Q: The target is a PadR family transcriptional regulator from Cyanophyceae: MAQKRKDKPQTEKPVRLSAIDEDILTVLLGREFYGLEILDELNQGRPITLSFGSLYPALNRLEKKGLISWRWGDEVDDSGGARRKYYKVTGLGANTLSGVQQYRSMLAQRSGQGQLAWRLL

The starting nanobody, numbered sequentially, is: QVQLQESGGGLVQAGGSLRLSCAASGYSFSVGAYGWYRQAPGKEREFVAAIGLRGYPDYADSVKGRFTISRDNAKNTVYLQMNSLKPEDTAVYYCAALYEYRNRPLEYWGQGTQVTVSS

In silico complex, binder last:
Amino acid sequence: MAQKRKDKPQTEKPVRLSAIDEDILTVLLGREFYGLEILDELNQGRPITLSFGSLYPALNRLEKKGLISWRWGDEVDDSGGARRKYYKVTGLGANTLSGVQQYRSMLAQRSGQGQLAWRLL
Amino acid sequence: QVQLQESGGGLVQAGGSLRLSCAASGYSFSVGAYGWYRQAPGKEREFVAAIGLRGYPDYADSVKGRFTISRDNAKNTVYLQMNSLKPEDTAVYYCAALYEYRNRPLEYWGQGTQVTVSS
């Protein structure tokens, strides 16, 4: 008797993204990075830098929500132990990010008149 | 195990320049981030500069514009070019490396090199 798993979404309703979640998904668009690479990307020009302690809980949450996935990297012969998780955005992750960015863009468009006046002053 | 060996320290007059080197071995250099820290007598070790995997630098405010960090992946070496040196730059300078293994940071430190800036 074959055990059939239910196709139930793991995400709760709706999917929430914190600011660090959006940043991680953005860094991973079209790219595969391991944790230190993600951290390095996020910290370029960041006023207050992030640590592993801040990054890895966010990566775990994003994985649990199905927004990112990972694979082990190739073994690096000269390092002997450089086995790292390489993360990438899933289709759900990309769609979720796109939805949030579209909403942010819509909000900015509604305040665009005020924003332009602000810059001219 | 990663080993870091600093060199290039010494005595220099204020306003002068010095270039520190940090040779790394024992792990793939290109997958690590590197930095320089310093410790003056009786003080806590403080951040000086860091350079990421793709060469993006970061500096402490006290050294911005005077110090330049760089890396040469072909030579497995990190450099700190120190210009316009001041007596308050006097310290033992330590090279540090940050690697990741199985979701854990691995930190490695060199033994340090003395930099002394005289008036």

A: Every structure and binding effect here is computed, not measured.

Q: Does D58H do anything to binding at all?

A: Yes, it strengthens predicted binding and is carried forward. In the binder's CDR2, Asp58 has no steady contact, whereas histidine rests against target Asn43. Elsewhere, binder Asn103 gains a backbone hydrogen bond to target Tyr56, and binder Tyr27 leaves target Ala82.

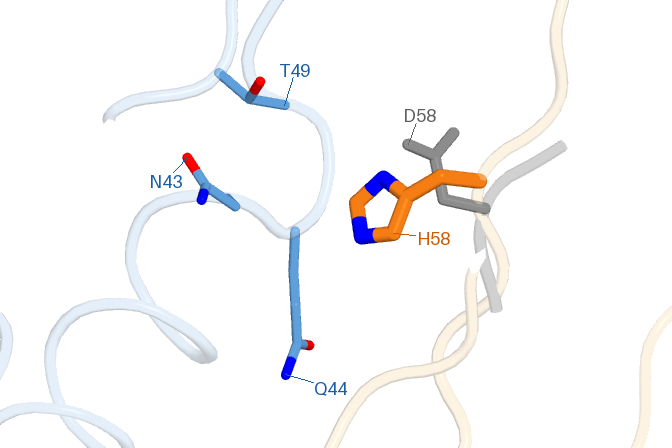
D58H, with the old side chain gray, the new one orange, and target Asn43, Gln44 and Thr49 blue. Each close-up shows one of several predicted models, with close polar atoms joined by dashes; the text follows the consensus of the predictions, so the two can differ.

Q: Is Y101G a gain-of-affinity mutation?

A: No, it sharply reduces predicted affinity. Binder Tyr101, in CDR3, has no steady contact to lose, yet the variant cannot be placed reliably. Glycine may loosen the loop.

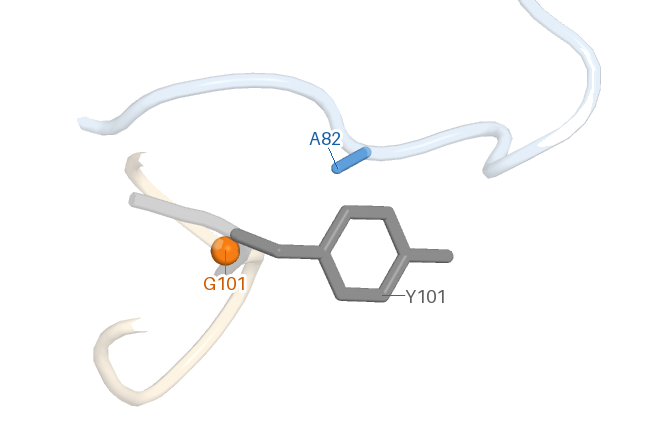
Y101G beside target Ala82.

Q: Describe the change in predicted affinity from Y99G.

A: It falls steeply. Binder Tyr99 only grazes target Leu36, but glycine leaves the binding mode uncertain. The ring perhaps supports CDR3's shape.

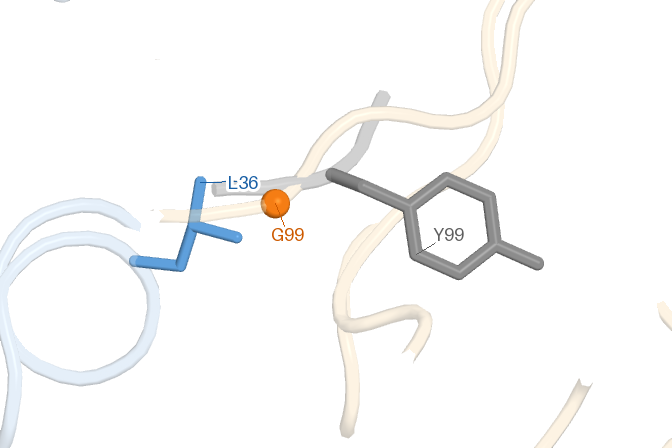
Y99G beside target Leu36.

Q: Does P105E affect binding?

A: Yes, it greatly weakens modelled binding. Binder Pro105 lies against target Phe52, and no dependable arrangement emerges with glutamate. A flexible, charged side chain probably suits this aromatic surface poorly.

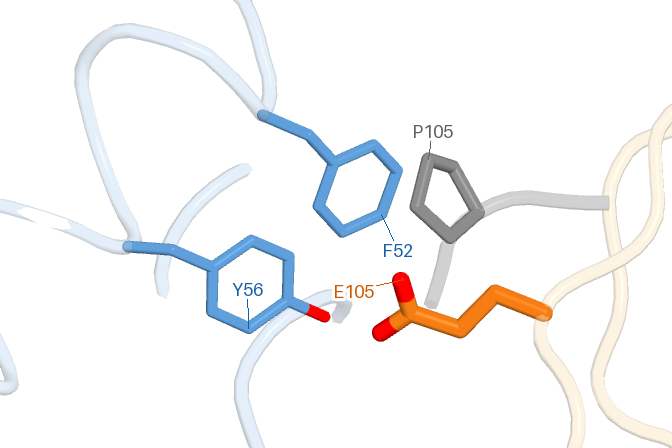
P105E overlaid on the earlier pose, with target Phe52 and Tyr56.

Q: Does L53F improve affinity?

A: No, computed affinity drops sharply. Binder Leu53 nestles against target Leu36, Glu37 and Asp40, with a backbone hydrogen bond to Asp40. Phenylalanine yields no convincing complex, perhaps because its ring fits this helix badly.

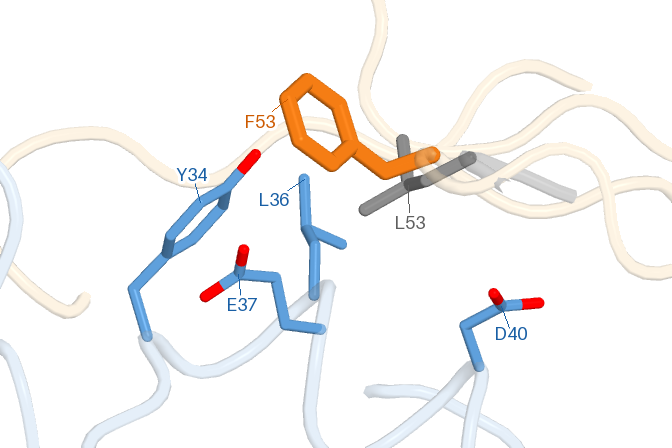
L53F among target Tyr34, Leu36, Glu37 and Asp40.

Q: How does predicted affinity change with E100V?

A: It falls a long way. Binder Glu100 touches target Tyr34, Gly35 and Phe52, and hydrogen-bonds to target Tyr56 and the backbone of Gly35 and Leu36. Valine's side chain cannot make those bonds, which may explain why the variant finds no clear placement.

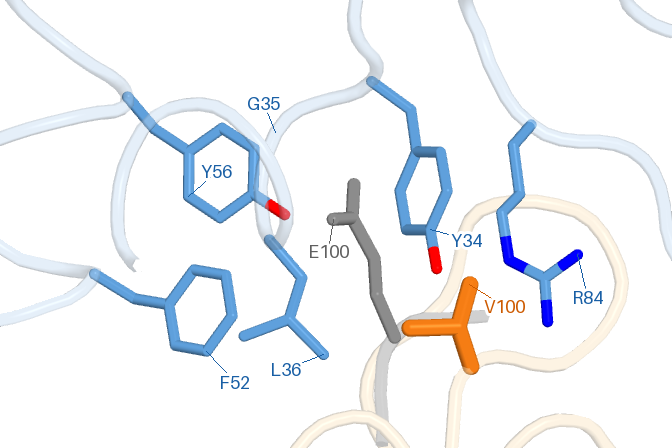
E100V overlaid on the earlier pose, with target Gly35, Leu36, Phe52 and Tyr56.

Q: Does E100L do anything to binding?

A: Yes, predicted binding is far weaker, again without a reliable complex. Leucine is closer to glutamate in size, suggesting that the site needs the carboxylate's hydrogen bonds more than bulk.

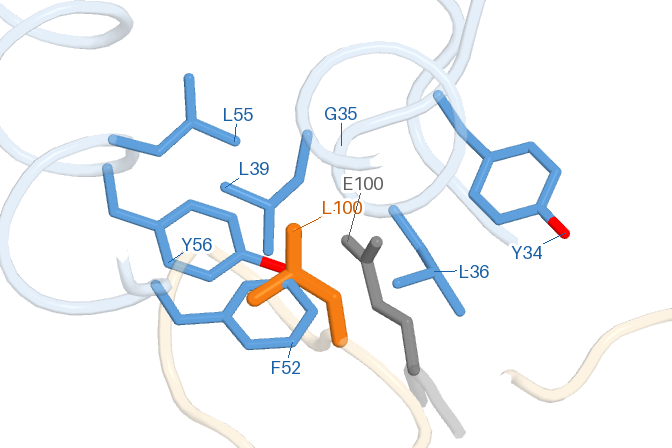
E100L overlaid on the earlier pose, with target Gly35, Leu36, Phe52 and Tyr56.

Q: Is the binder's Y56H a gain-of-affinity mutation?

A: No, it greatly reduces expected affinity. Binder Tyr56 leans on target Gln44 and hydrogen-bonds to the backbone of Gly45. Histidine leaves the docking uncertain, possibly because it is too short to replace that bond.

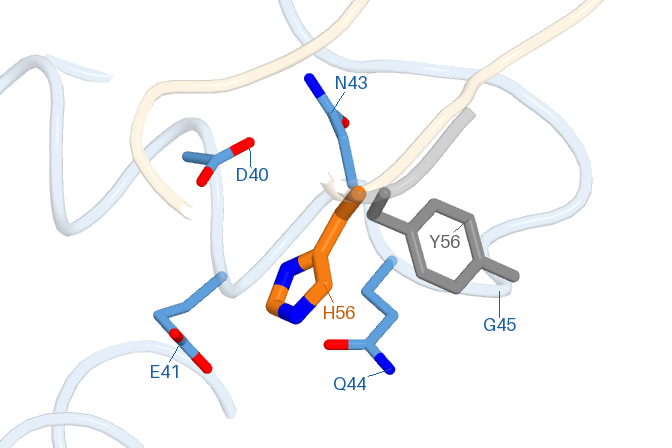
Y56H near target Asn43, Gln44 and Gly45.

Q: Describe the change in predicted affinity from Y27L/V31E.

A: It rises, and both CDR1 mutations join the running best. Binder Val31 only brushes target Tyr34, Leu36 and Arg84, while glutamate forms a salt bridge with Arg84, despite the like charge of target Asp74 nearby. Binder Leu27 gives up tyrosine's contact with target Ser79. Elsewhere, binder Leu98 reaches target Leu36, and binder Asn103 loses its backbone hydrogen bond. The salt bridge is a plausible contributor, but neither mutation is tested alone here.

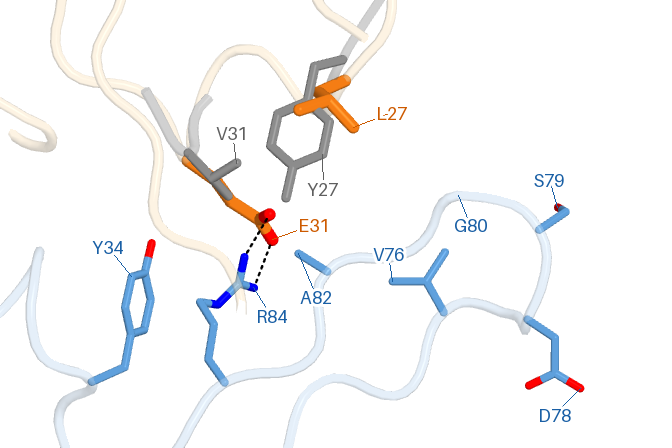
Y27L/V31E with target Tyr34, Asp78, Ser79 and Arg84.

Q: Does G52Y/P105M alter binding?

A: Yes, it weakens predicted binding. Binder Gly52 hardly meets target Asp40, whereas tyrosine covers Leu36, Leu39 and Asp40. Binder Met105 keeps proline's contact with target Phe52 and adds Leu36. Despite further gains, binder Leu53 loses its packing against target Glu37 and Asp40, as does binder Leu98 against target Leu36. The larger residues may displace useful neighbours, though neither can be blamed alone.

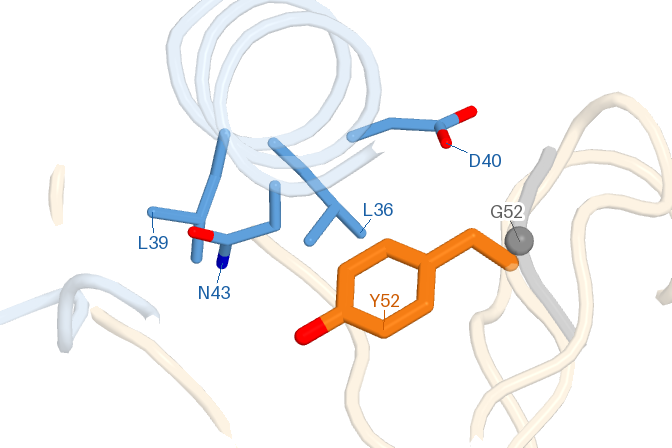
G52Y against target Leu36, Leu39, Asp40 and Asn43.

Q: Is Y101V a gain-of-affinity mutation?

A: Yes, predicted affinity improves, and valine is kept. In the running best, binder Tyr101 touches target Ala82; valine touches Arg84 too. Binder Glu100 and Asn103 gain backbone hydrogen bonds to target Arg84 and Tyr56 respectively, and binder Leu27 meets target Asp78. A compact, branched residue may seat the loop more closely without glycine's floppiness.

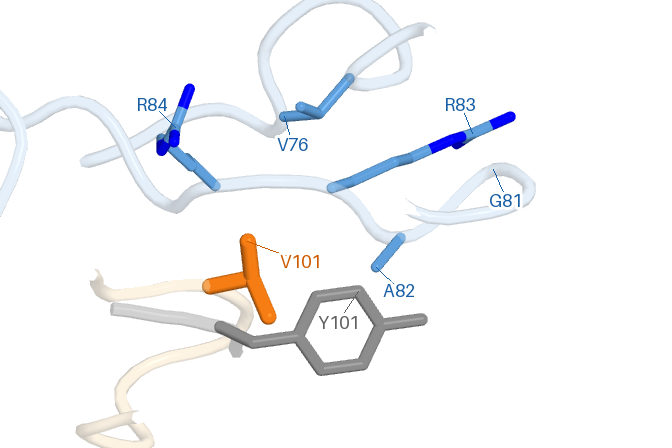
Y101V with target Val76, Ala82 and Arg84.

Q: What happens to predicted affinity with L27Y?

A: It holds steady, so leucine stays. Both residues rest on target Asp78. This indifference suggests that V31E drives the earlier paired gain.

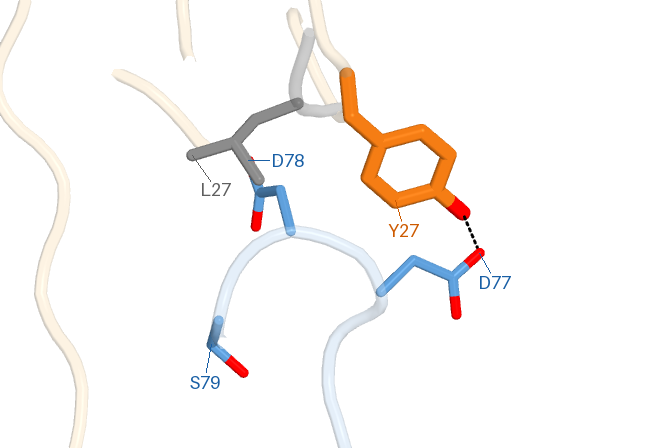
L27Y beside target Asp77, Asp78 and Ser79.

Q: Does R104V do anything to binding at all?

A: Not really, it is predicted to be neutral and is not kept. Arginine and valine both merely skim target Tyr56, though binder Val101 loses contact with target Arg84.

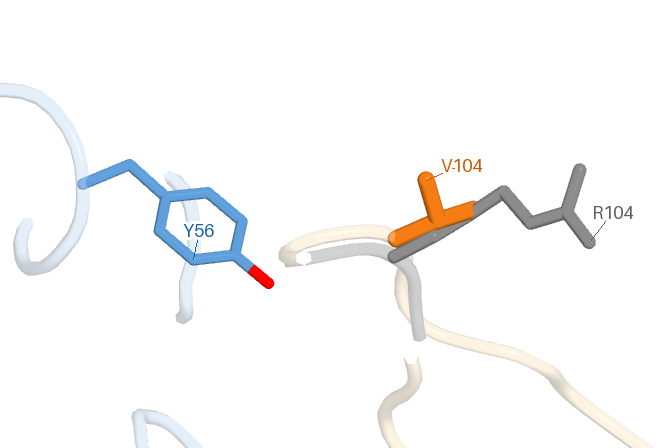
R104V beside target Tyr56.

Q: Does R104G improve affinity?

A: No, modelled affinity is far lower. Glycine also skims target Tyr56, and binder Val101 loses the same contact, so contacts do not explain the difference from valine. The loop may need a side chain here to restrain its backbone.

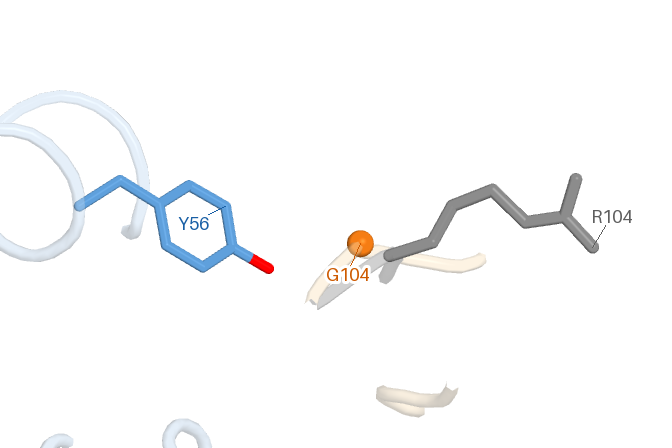
R104G beside target Tyr56.

Q: Describe the change in predicted affinity from S28R.

A: It stays about level, and serine remains. Binder Ser28 has a backbone hydrogen bond to target Asp78, while arginine finds no steady partner and binder Leu27 slips off Asp78. These contacts seem to contribute little.

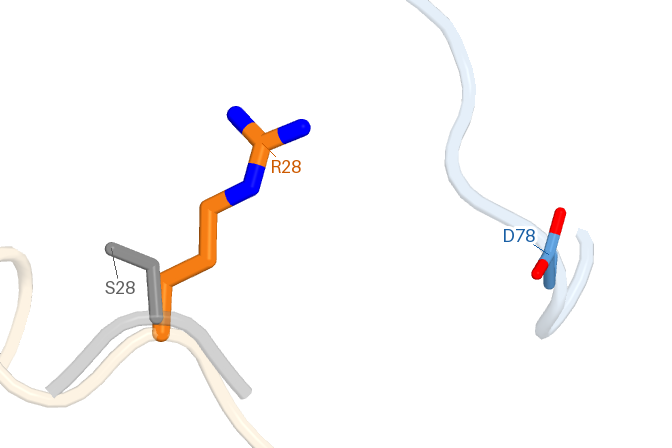
S28R beside target Asp78.

Q: Does V101D/N103D affect binding?

A: Yes, it weakens computed binding. Binder Asp101 trades valine's packing against target Ala82 and Arg84 for a hydrogen bond to the backbone of Arg83. Binder Asp103 still touches target Tyr56 and gains a salt bridge with Lys85, but loses asparagine's hydrogen bonds to target Tyr56 and Tyr87. The new bonds may not repay stripping water from two carboxylates, although the mutations' effects cannot be separated.

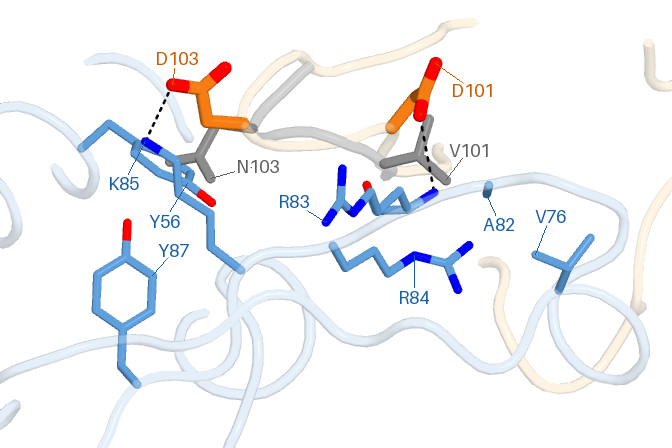
V101D/N103D with target Tyr56, Ala82, Arg83, Lys85 and Tyr87.

Q: Is L27H a gain-of-affinity mutation?

A: No, predicted affinity is essentially unchanged, and leucine stays. Histidine exchanges contact with target Asp78 for packing against Ser79 and a hydrogen bond to its backbone. This target loop apparently accepts varied partners.

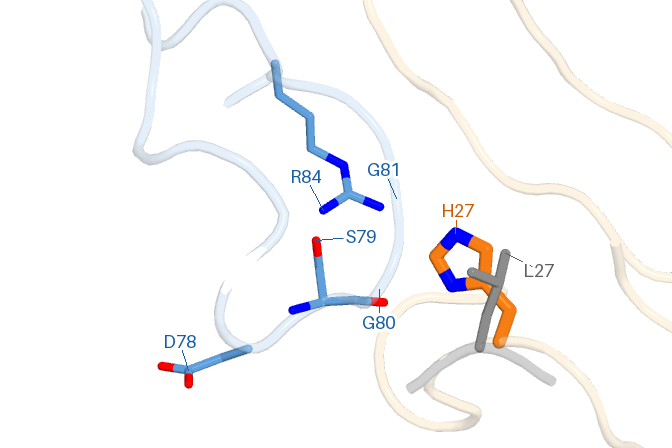
L27H near target Asp78, Ser79 and Gly80.

Q: How does predicted affinity respond to L53I?

A: It falls sharply, and leucine's fit against target Leu36, Glu37 and Asp40 gives way to an uncertain complex. Isoleucine is the same size but branches nearer the backbone. Together with L53F, this suggests that shape matters beyond hydrophobicity.

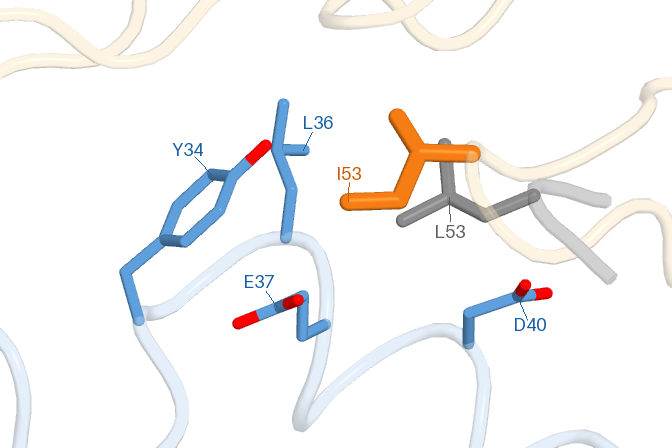
L53I among target Tyr34, Leu36, Glu37 and Asp40.

Q: Does R102G do anything to binding?

A: Yes, it strengthens predicted binding and is kept. Binder Gly102 preserves arginine's backbone-to-backbone hydrogen bond with target Arg83. Binder Val101 loses contact with target Arg84, and binder Asn103 with target Tyr56, so contacts do not explain the gain. Removing positive charge near target Arg83, Arg84 and Lys85 might help, as might a freer backbone.

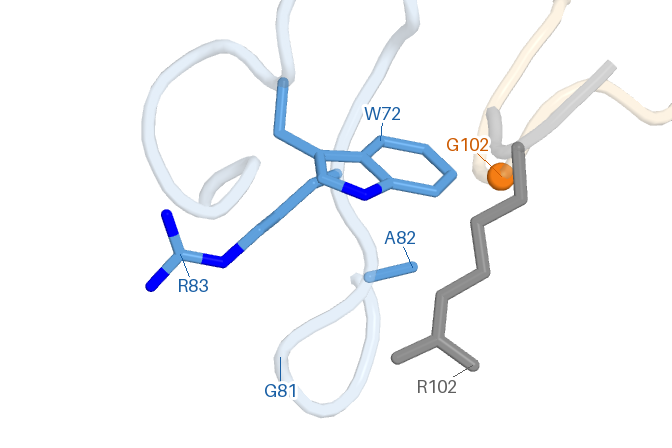
R102G with target Trp72, Gly81, Ala82 and Arg83.

Q: Which variant ranks best overall?

A: The one carrying Y27L/V31E/D58H/Y101V/R102G, which has a confidently modelled interface and far better predicted binding than the start: QVQLQESGGGLVQAGGSLRLSCAASGLSFSEGAYGWYRQAPGKEREFVAAIGLRGYPHYADSVKGRFTISRDNAKNTVYLQMNSLKPEDTAVYYCAALYEVGNRPLEYWGQGTQVTVSS

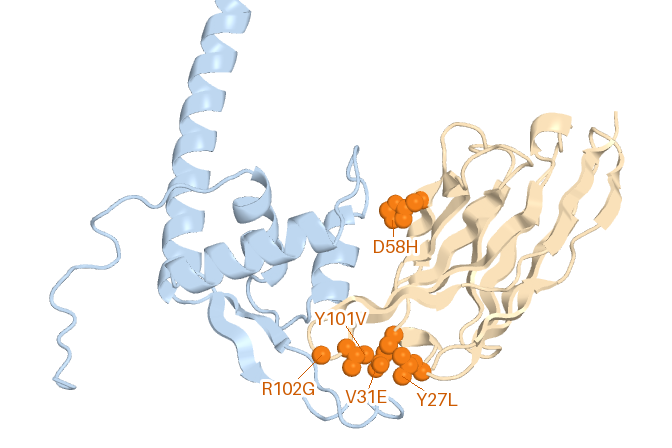
The final complex, with the target pale blue, the binder pale orange and side chains that differ from the start as orange spheres.

Q: What does this target want from a binder?

A: In CDR3, the predictions favor Glu100, hydrogen-bonded to target Tyr56 and the backbone of Gly35 and Leu36, with the binder's nonpolar Leu98 and Pro105 against target Phe52. They prefer a compact binder Val101 against target Val76 and Ala82, and binder Gly102 pairing with the backbone of target Arg83.

In CDR2, they favor Leu53 fitted against the target helix, binder Arg54 bridging to target Asp40 and Glu41, binder Tyr56 reaching target Gln44 and Gly45, and binder His58 on target Asn43. In CDR1, they favor Glu31 opposite target Arg84, while binder positions 27 and 28 appear tolerant.

On the binder, they disfavor nonpolar replacements at 100, phenylalanine or isoleucine at 53, histidine at 56, glutamate at 105, and the pairs G52Y/P105M and V101D/N103D. They also disfavor glycine at 99, 101 and 104, where even a side chain with little target contact may help hold the loop in shape.